The target is the ribonuclease VapC from Bacteroidota, a member of a family of toxins from bacterial toxin-antitoxin systems. The site is a mostly helical surface with a short strand alongside it.

Target sequence: MVMLDTSIFIEYLRASNKTRTALYKLADTPLSLSSVTYYELLMGATNDLKKRDVYLLTQLLTILPFNDAVAEKASEIFHTLKQENKLIEFRDIFIAATAITHKTPLKTLNVKHFKRIKELILV

Starting nanobody: EVQLVESGGGLVKPGGSLRLSCAASGFTISNYNSFWFRQAPGKEREFVSAIIRSGTTFYADSVKGRFTISRDNAKNSLYLQMNSLRAEDTAVYYCVTRLSINGESNAYWGQGTLVTVSS

Modelled complex:
């Protein structure tokens, strides 16, 4: 199982040639997303066609919840990054915490920011 | 026990109509997002229609204006009214509902019902 962050889905949705996207190249791999990524995709879908595309794209995927265990992990990540003066956006912290808590590697186009989180396995 | 059981498939002439049903048990269908998918022989599964929790509906471009998705909360059932049927609508049609079980949200599929559109 590989968790995808928001950047992977956005690349696919915007691409004129879907076959060159990271999502397309992950064929035959079980895929998941955090509920935070699901929220971000729906928030960015400003019309009915975009909403349909989000529902279609995610409907076969596992959506992993943001629960109390994920919230505890997210707090730990925040404090570590703050102490190191390496903070990233809070939504990325939530996505990383979901991946770590559910023991899944993360695929992202934003590798530079997620690499700051030592427990996170990037693929 | 979660079950989705499709019915109403059959043989129909081009231009004809069919109504597919999906009986849900073990959960309340209006609490979740539901879909119709189809698969023609030798082809990949194809999105047909969705109805989300709010009641908003979506359609594939190939069926828009011809097909209508609905649900009946009293019968705990999902429907697909198919009008102006074409040969390319021939497929096995699947009822799909996205459920949260054990903290994970996944798609659950019925067994399918065959629709054949032929002269």
């Amino acid at each position: 199982m590989v968790m995808l962050d928001t950047s992977i889905f956005i690349e696919y949705l915007r691409a004129s040639n879907k076959t060159r996207t990271a999502l397309y190249k992950l064929a035959d791999t079980p895929l998941s997303l955090s509920s935070v990524t699901y929220y971000e995709l729906l928030m960015g879908a400003t019309n009915d066609l975009k909403k349909r595309d989000v529902y279609l794209l995610t409907q076969l995927l596992t959506i992993l919840p943001f629960n109390d265990a994920v919230a505890e992990k997210a707090s730990e990540i925040f404090h570590t990054l703050k102490q190191e003066n390496k903070l990233i956006e809070f939504r990325d912290i939530f996505i990383a915490a979901t991946a770590i808590t559910h023991k899944t590697p993360l695929k992202t186009l934003n590798v530079k920011h997620f690499k700051r989180i030592k427990e996170l396995i990037l693929v | 026990e979660v079950q989705l059981v499709e019915s109403g498939g059959g043989l129909v002439k081009p231009g004809g109509s069919l109504r597919l049903s999906c009986a849900a048990s073990g959960f309340t269908i209006s609490n979740y997002n539901s879909f119709w998918f189809r698969q023609a022989p030798g082809k990949e599964r194809e999105f047909v229609s969705a109805i989300i929790r709010s009641g908003t509906t979506f359609y594939a471009d190939s069926v828009k204006g011809r097909f209508t998705i609905s649900r009946d909360n009293a019968k705990n059932s999902l429907y697909l009214q198919m009008n102006s049927l074409r040969a390319e609508d021939t497929a096995v049609y699947y009822c799909v509902t996205r459920l949260s079980i054990n903290g994970e949200s996944n798609a659950y599929w019925g067994q399918g019902t065959l629709v054949t559109v032929s002269s």

Numbering is sequential along each chain and follows no antibody scheme. Every structure and effect here comes from a structure prediction model, with no binding measurements behind it.

At the start, binder Phe47, Ile52 and Phe58 cover the target helix carrying Asp48, Lys51, Arg52, Tyr55 and Leu56, while binder Asp61 forms a salt bridge with target Arg52. Binder Phe35, Phe37 and Arg98 surround target Gln59, and CDR3 follows the target strand from Thr62 to Leu64. Each trial makes one replacement in the reference, meaning the best design so far.

## Trial 1: position 58

With p.Phe58Tyr in CDR2, predicted affinity is essentially unchanged. Either ring lies against target Asp48, Lys51, Arg52 and Tyr55, and the added hydroxyl finds no hydrogen-bond partner on the target. The reference keeps Phe58.

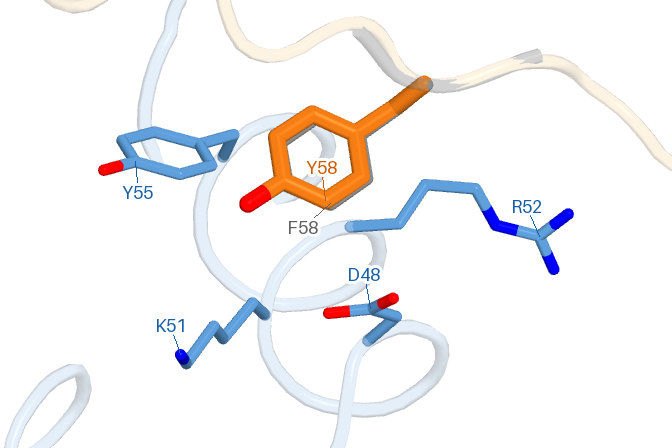
The p.Phe58Tyr replacement, with the old side chain gray, the new one orange, and target Asp48, Lys51, Arg52 and Tyr55 blue. The close-ups each come from a single predicted structure, whose polar contacts are dashed; some don't hold up in repeat predictions, and the text doesn't count them.

## Trial 2: position 98

The CDR3 replacement p.Arg98His raises predicted affinity. Arginine hydrogen-bonds to the backbone of target Thr58, Gln59 and Leu61. Histidine retains only the bond to Gln59, while still resting against Gln59 and Ile63.

Nearby, binder Asn33 gains a hydrogen bond to target Gln59, and binder Phe37 switches from that residue to target Leu60. The shorter side chain may let its neighbours settle better around the glutamine. His98 is carried forward.

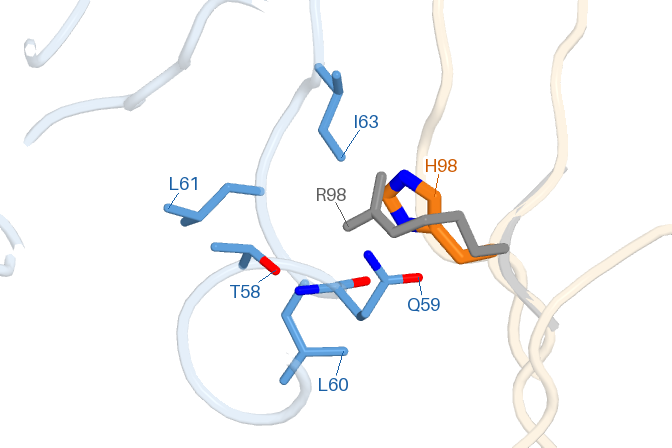
The p.Arg98His replacement beside target Thr58, Gln59, Leu60, Leu61 and Ile63.

## Trial 3: position 58

With p.Phe58Lys, predicted affinity falls sharply. The variant has no reliable docked arrangement, so its contacts cannot be read. Lysine removes a broad ring from the helix and would bring positive charge near target Lys51 and Arg52, both plausible costs. Phe58 stays.

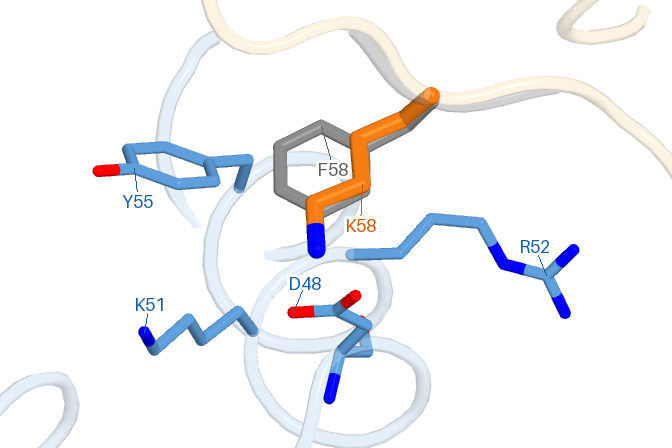
The p.Phe58Lys variant overlaid on the reference pose, with target Asp48, Lys51, Arg52 and Tyr55.

## Trial 4: position 104

In CDR3, p.Glu104Ile brings a rise in predicted affinity. Glutamate touches target Thr62 and Leu64, whereas isoleucine contacts only Leu64, for which a hydrophobic side chain is probably the better partner. Binder His98 also trades its bond to the target Gln59 backbone for bonds to that residue's side chain and the Leu61 backbone. Ile104 joins His98 in the reference.

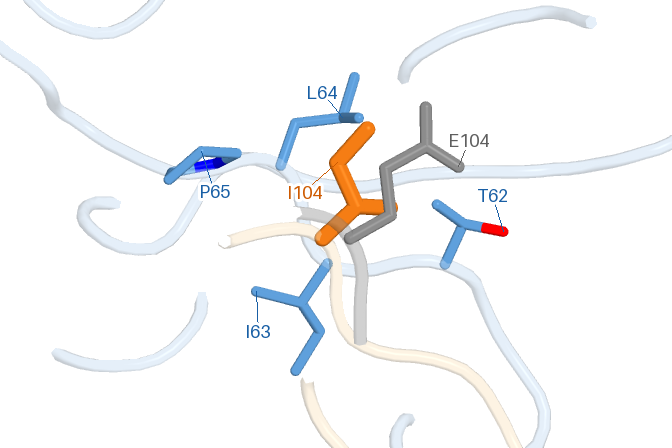
The p.Glu104Ile replacement next to target Thr62, Ile63, Leu64 and Pro65.

## Trial 5: position 58

When p.Phe58Lys is made in the updated reference, predicted affinity again falls steeply, and the binder cannot be placed with confidence. The new CDR3 residue evidently does not make up for losing the ring against target Asp48, Lys51, Arg52 and Tyr55. The reference stands.

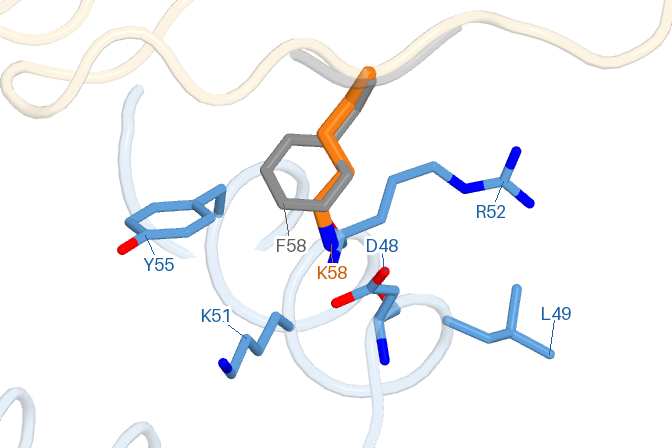
The p.Phe58Lys variant superimposed on the reference pose, with target Asp48, Leu49, Lys51, Arg52 and Tyr55.

## Trial 6: position 35

The CDR1 replacement p.Phe35Tyr lowers predicted affinity. The ring still leans on target Gln59, but binder Asn33 and His98 both lose their hydrogen bonds to that residue, and binder Phe37 moves back to it from target Leu60. The extra hydroxyl seems to disturb a closely fitted polar arrangement. Phe35 is retained.

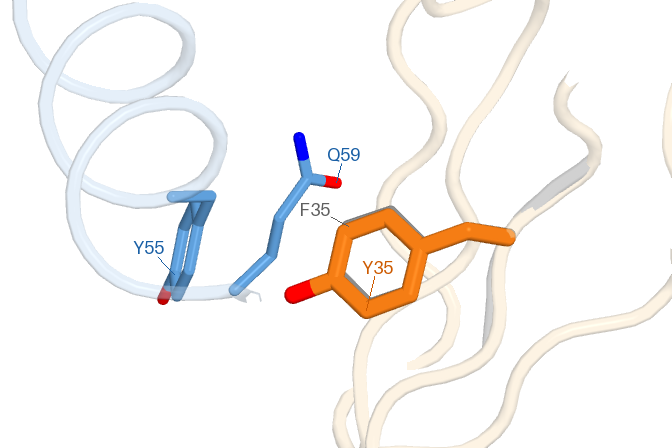
The p.Phe35Tyr replacement near target Tyr55 and Gln59.

## Trial 7: position 100

After p.Ser100Thr in CDR3, predicted affinity stays about level. Neither residue makes a lasting contact with the target, so the added methyl group apparently has nothing to act on. Ser100 remains.

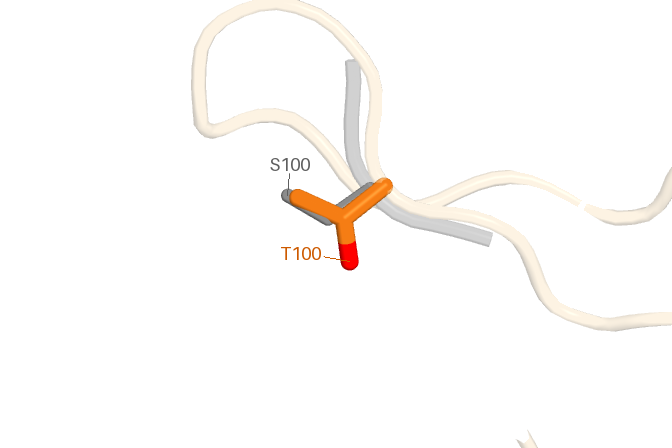
The p.Ser100Thr replacement, with no target residue close enough to draw.

## Trial 8: position 57

Making p.Thr57Ile in CDR2 leaves predicted affinity much as it is. Although next to binder Phe58, this position has no steady hold on the target with either side chain, which probably explains why added hydrophobic surface gains nothing. The reference keeps Thr57.

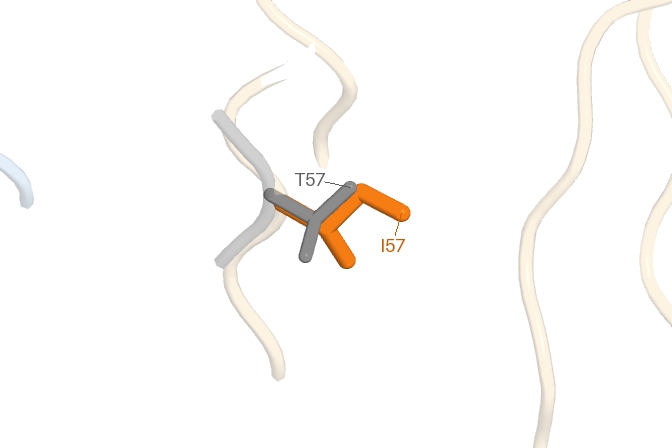
The p.Thr57Ile replacement, with no target residue within drawing range.

## Trial 9: position 98

The reversion p.His98Arg makes predicted affinity fall. Arginine recovers its bonds to the backbone of target Thr58, Gln59 and Leu61, but the Gln59 side chain loses its bond from position 98, and the bond from binder Asn33 goes too. As in trial 2, the fit of the whole group seems to matter more than one residue's backbone bonds. His98 stays.

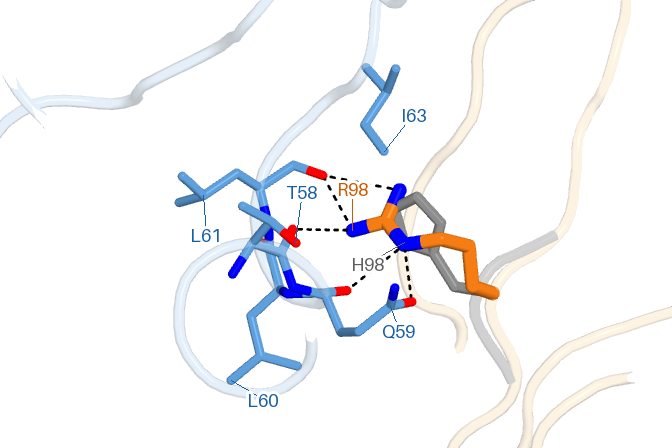
The p.His98Arg replacement with target Thr58, Gln59, Leu60, Leu61 and Ile63.

## Trial 10: position 98

With p.His98Phe comes a large fall in predicted affinity, and no dependable pose emerges. Phenylalanine is bulkier and lacks the ring nitrogens with which histidine bonds to target Gln59 and Leu61. A ring alone therefore appears insufficient here, and the replacement is dropped.

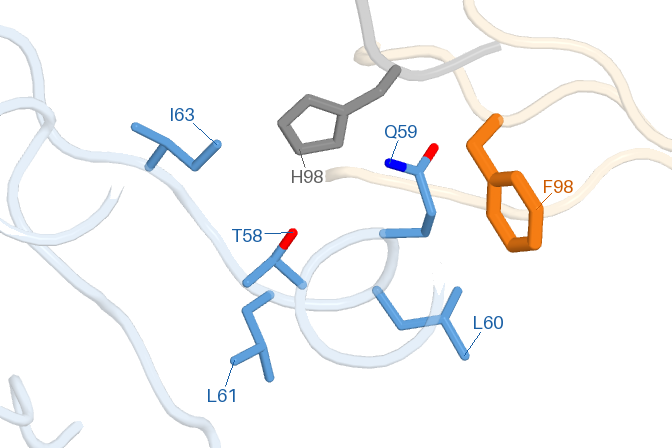
The p.His98Phe replacement among target Thr58, Gln59, Leu60, Leu61 and Ile63.

## Trial 11: position 104

For p.Ile104Leu, predicted affinity falls a long way. Isoleucine sits against target Leu64, while leucine only grazes Ile63 and Leu64. Binder His98 also gives up its bonds to the target Gln59 side chain and Leu61 backbone, returning to the Gln59 backbone.

The two isomers are similarly hydrophobic, so shape is the likely difference. Isoleucine's beta branching favors an extended backbone, which may help where neighbouring Ser105 pairs with the target strand. Ile104 is kept.

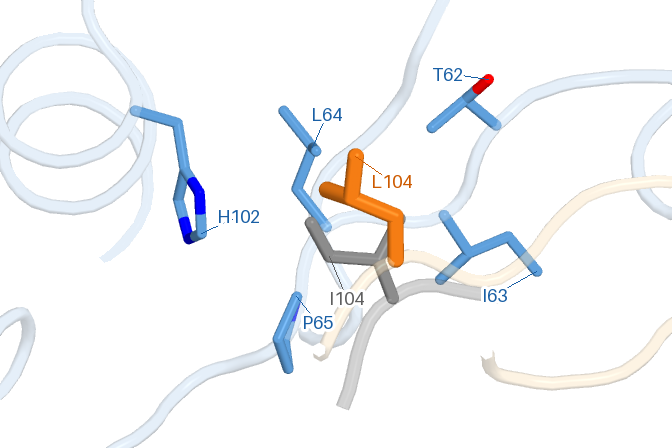
The p.Ile104Leu replacement beside target Thr62, Ile63, Leu64, Pro65 and His102.

## Trial 12: position 52

In CDR2, p.Ile52Phe lowers predicted affinity greatly. The ring still meets target Tyr55, but the binder shifts. Target Arg52 loses its contact with binder Phe47 and its hydrogen bond with the binder Tyr59 backbone, and target Lys51 parts from binder Phe58. The larger side chain probably pushes the binder out of register. Ile52 remains.

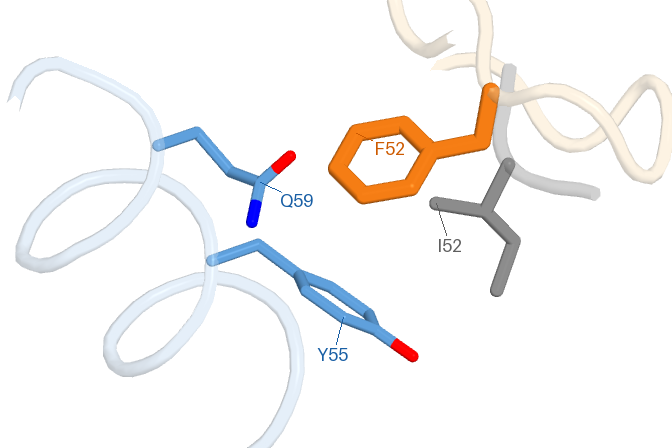
The p.Ile52Phe replacement with target Tyr55 and Gln59.

## Trial 13: position 59

With p.Tyr59Asp in CDR2, predicted affinity hardly moves. This position bonds to target Arg52 through its backbone, which aspartate does equally well, and the new charge forms no salt bridge. Binder Phe47 loses touch with target Arg52 at no evident cost. The reference keeps Tyr59.

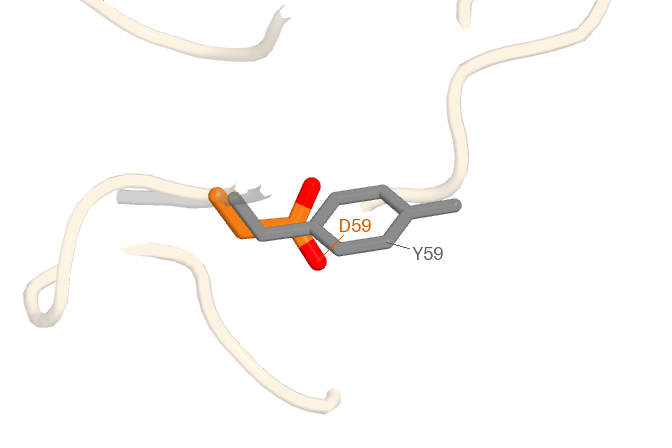
The p.Tyr59Asp replacement, with no target residue near enough to show.

## Trial 14: position 103

The CDR3 replacement p.Gly103Ile causes a steep fall in predicted affinity. Glycine only brushes target Ile63 and Pro65, and the variant has no trustworthy placement, so contacts alone do not explain this. The loop may need glycine's backbone flexibility, or there may be no room for a side chain. Gly103 stays.

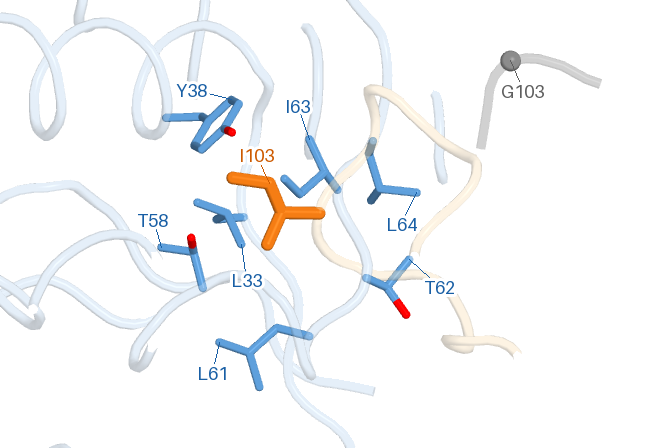
The p.Gly103Ile variant laid over the reference pose, with target residues including Tyr38, Leu61, Thr62, Ile63 and Leu64.

## Trial 15: position 52

After p.Ile52Arg, predicted affinity falls heavily, and the model finds no convincing binding arrangement. A long, charged side chain presumably fits poorly where compact isoleucine meets target Tyr55. Together with trial 12, this suggests limited space, and the reference is unchanged.

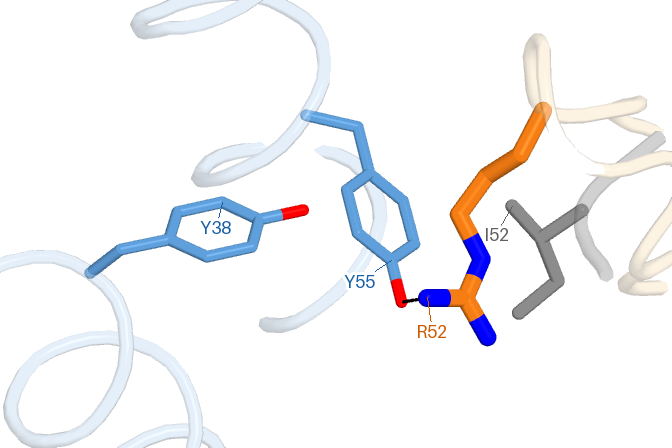
The p.Ile52Arg replacement near target Tyr38 and Tyr55.

## Trial 16: position 33

In CDR1, p.Asn33Phe sends predicted affinity sharply down. The hydrogen bond to target Gln59 gives way to ring contacts with Tyr55 and Gln59. Farther off, target Arg52 loses both its salt bridge with binder Asp61 and its contact with binder Phe47, while binder Phe58 leaves target Lys51. The added bulk may unseat the binder along the helix. Asn33 is retained.

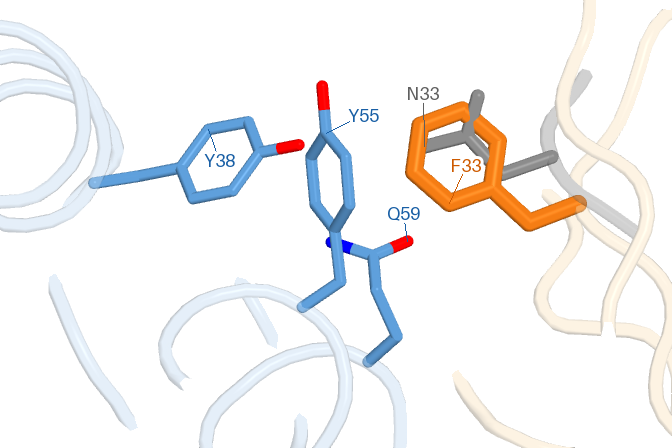
The p.Asn33Phe replacement with target Tyr38, Tyr55 and Gln59.

## Trial 17: position 59

With p.Tyr59Gln, predicted affinity holds roughly steady. The backbone bond to target Arg52 survives again, although binder Phe58 no longer touches target Lys51. Three quite different side chains behave alike here, as expected for a contact made by the main chain. Tyr59 stays.

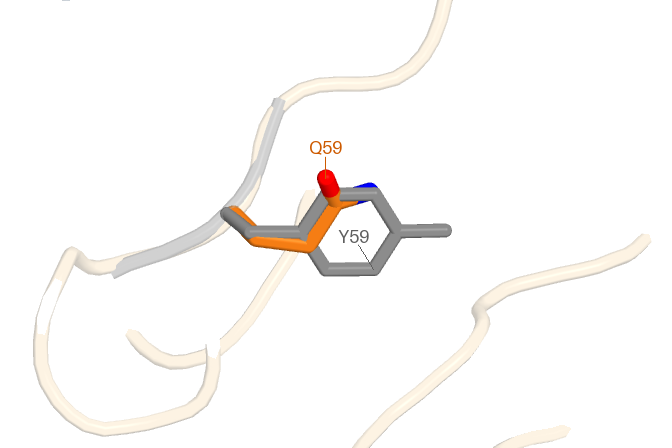
The p.Tyr59Gln replacement, with no target residue close enough to appear.

## The overall best design

The best design carries p.Arg98His + p.Glu104Ile. Its predicted affinity is far above that of the starting nanobody, and its interface is modelled with confidence.

Final sequence: EVQLVESGGGLVKPGGSLRLSCAASGFTISNYNSFWFRQAPGKEREFVSAIIRSGTTFYADSVKGRFTISRDNAKNSLYLQMNSLRAEDTAVYYCVTHLSINGISNAYWGQGTLVTVSS

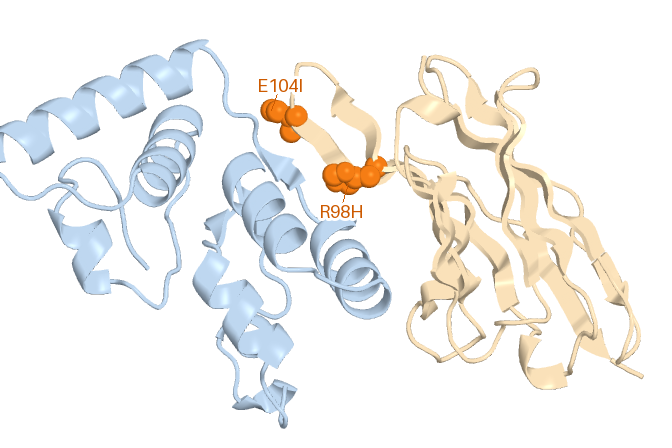
The whole final complex, with the target pale blue, the binder pale orange, and the side chains of binder His98 and Ile104 as orange spheres.

## What this target wants from a binder

Around target Gln59, the predictions favor compact polar partners, binder Asn33 and His98, with Phe35 alongside. Phenylalanine at 33 or 98, arginine at 98 and tyrosine at 35 all lower predicted affinity. Next door, binder Phe37, Ala107 and Trp109 cover target Leu60, though no trial varies them.

Along the helix, they favor an aromatic ring at binder position 58, either Phe or Tyr, and the compact hydrophobic Ile52 against target Tyr55. Lysine at binder position 58 and larger residues at 52 are the things to avoid. Target Arg52 is held by binder Asp61 and by the backbone of binder position 59, where the side chains tried make little difference.

At the strand, they favor beta-branched Ile104 against target Leu64, where even leucine is a poor substitute, and glycine over a bulky residue at binder position 103. Binder Ser105 and Asn106 complete this edge with hydrogen bonds to target Ile63 and Thr62, respectively. The replacements at binder positions 57 and 100, which lack steady target contacts, offer no predicted gain.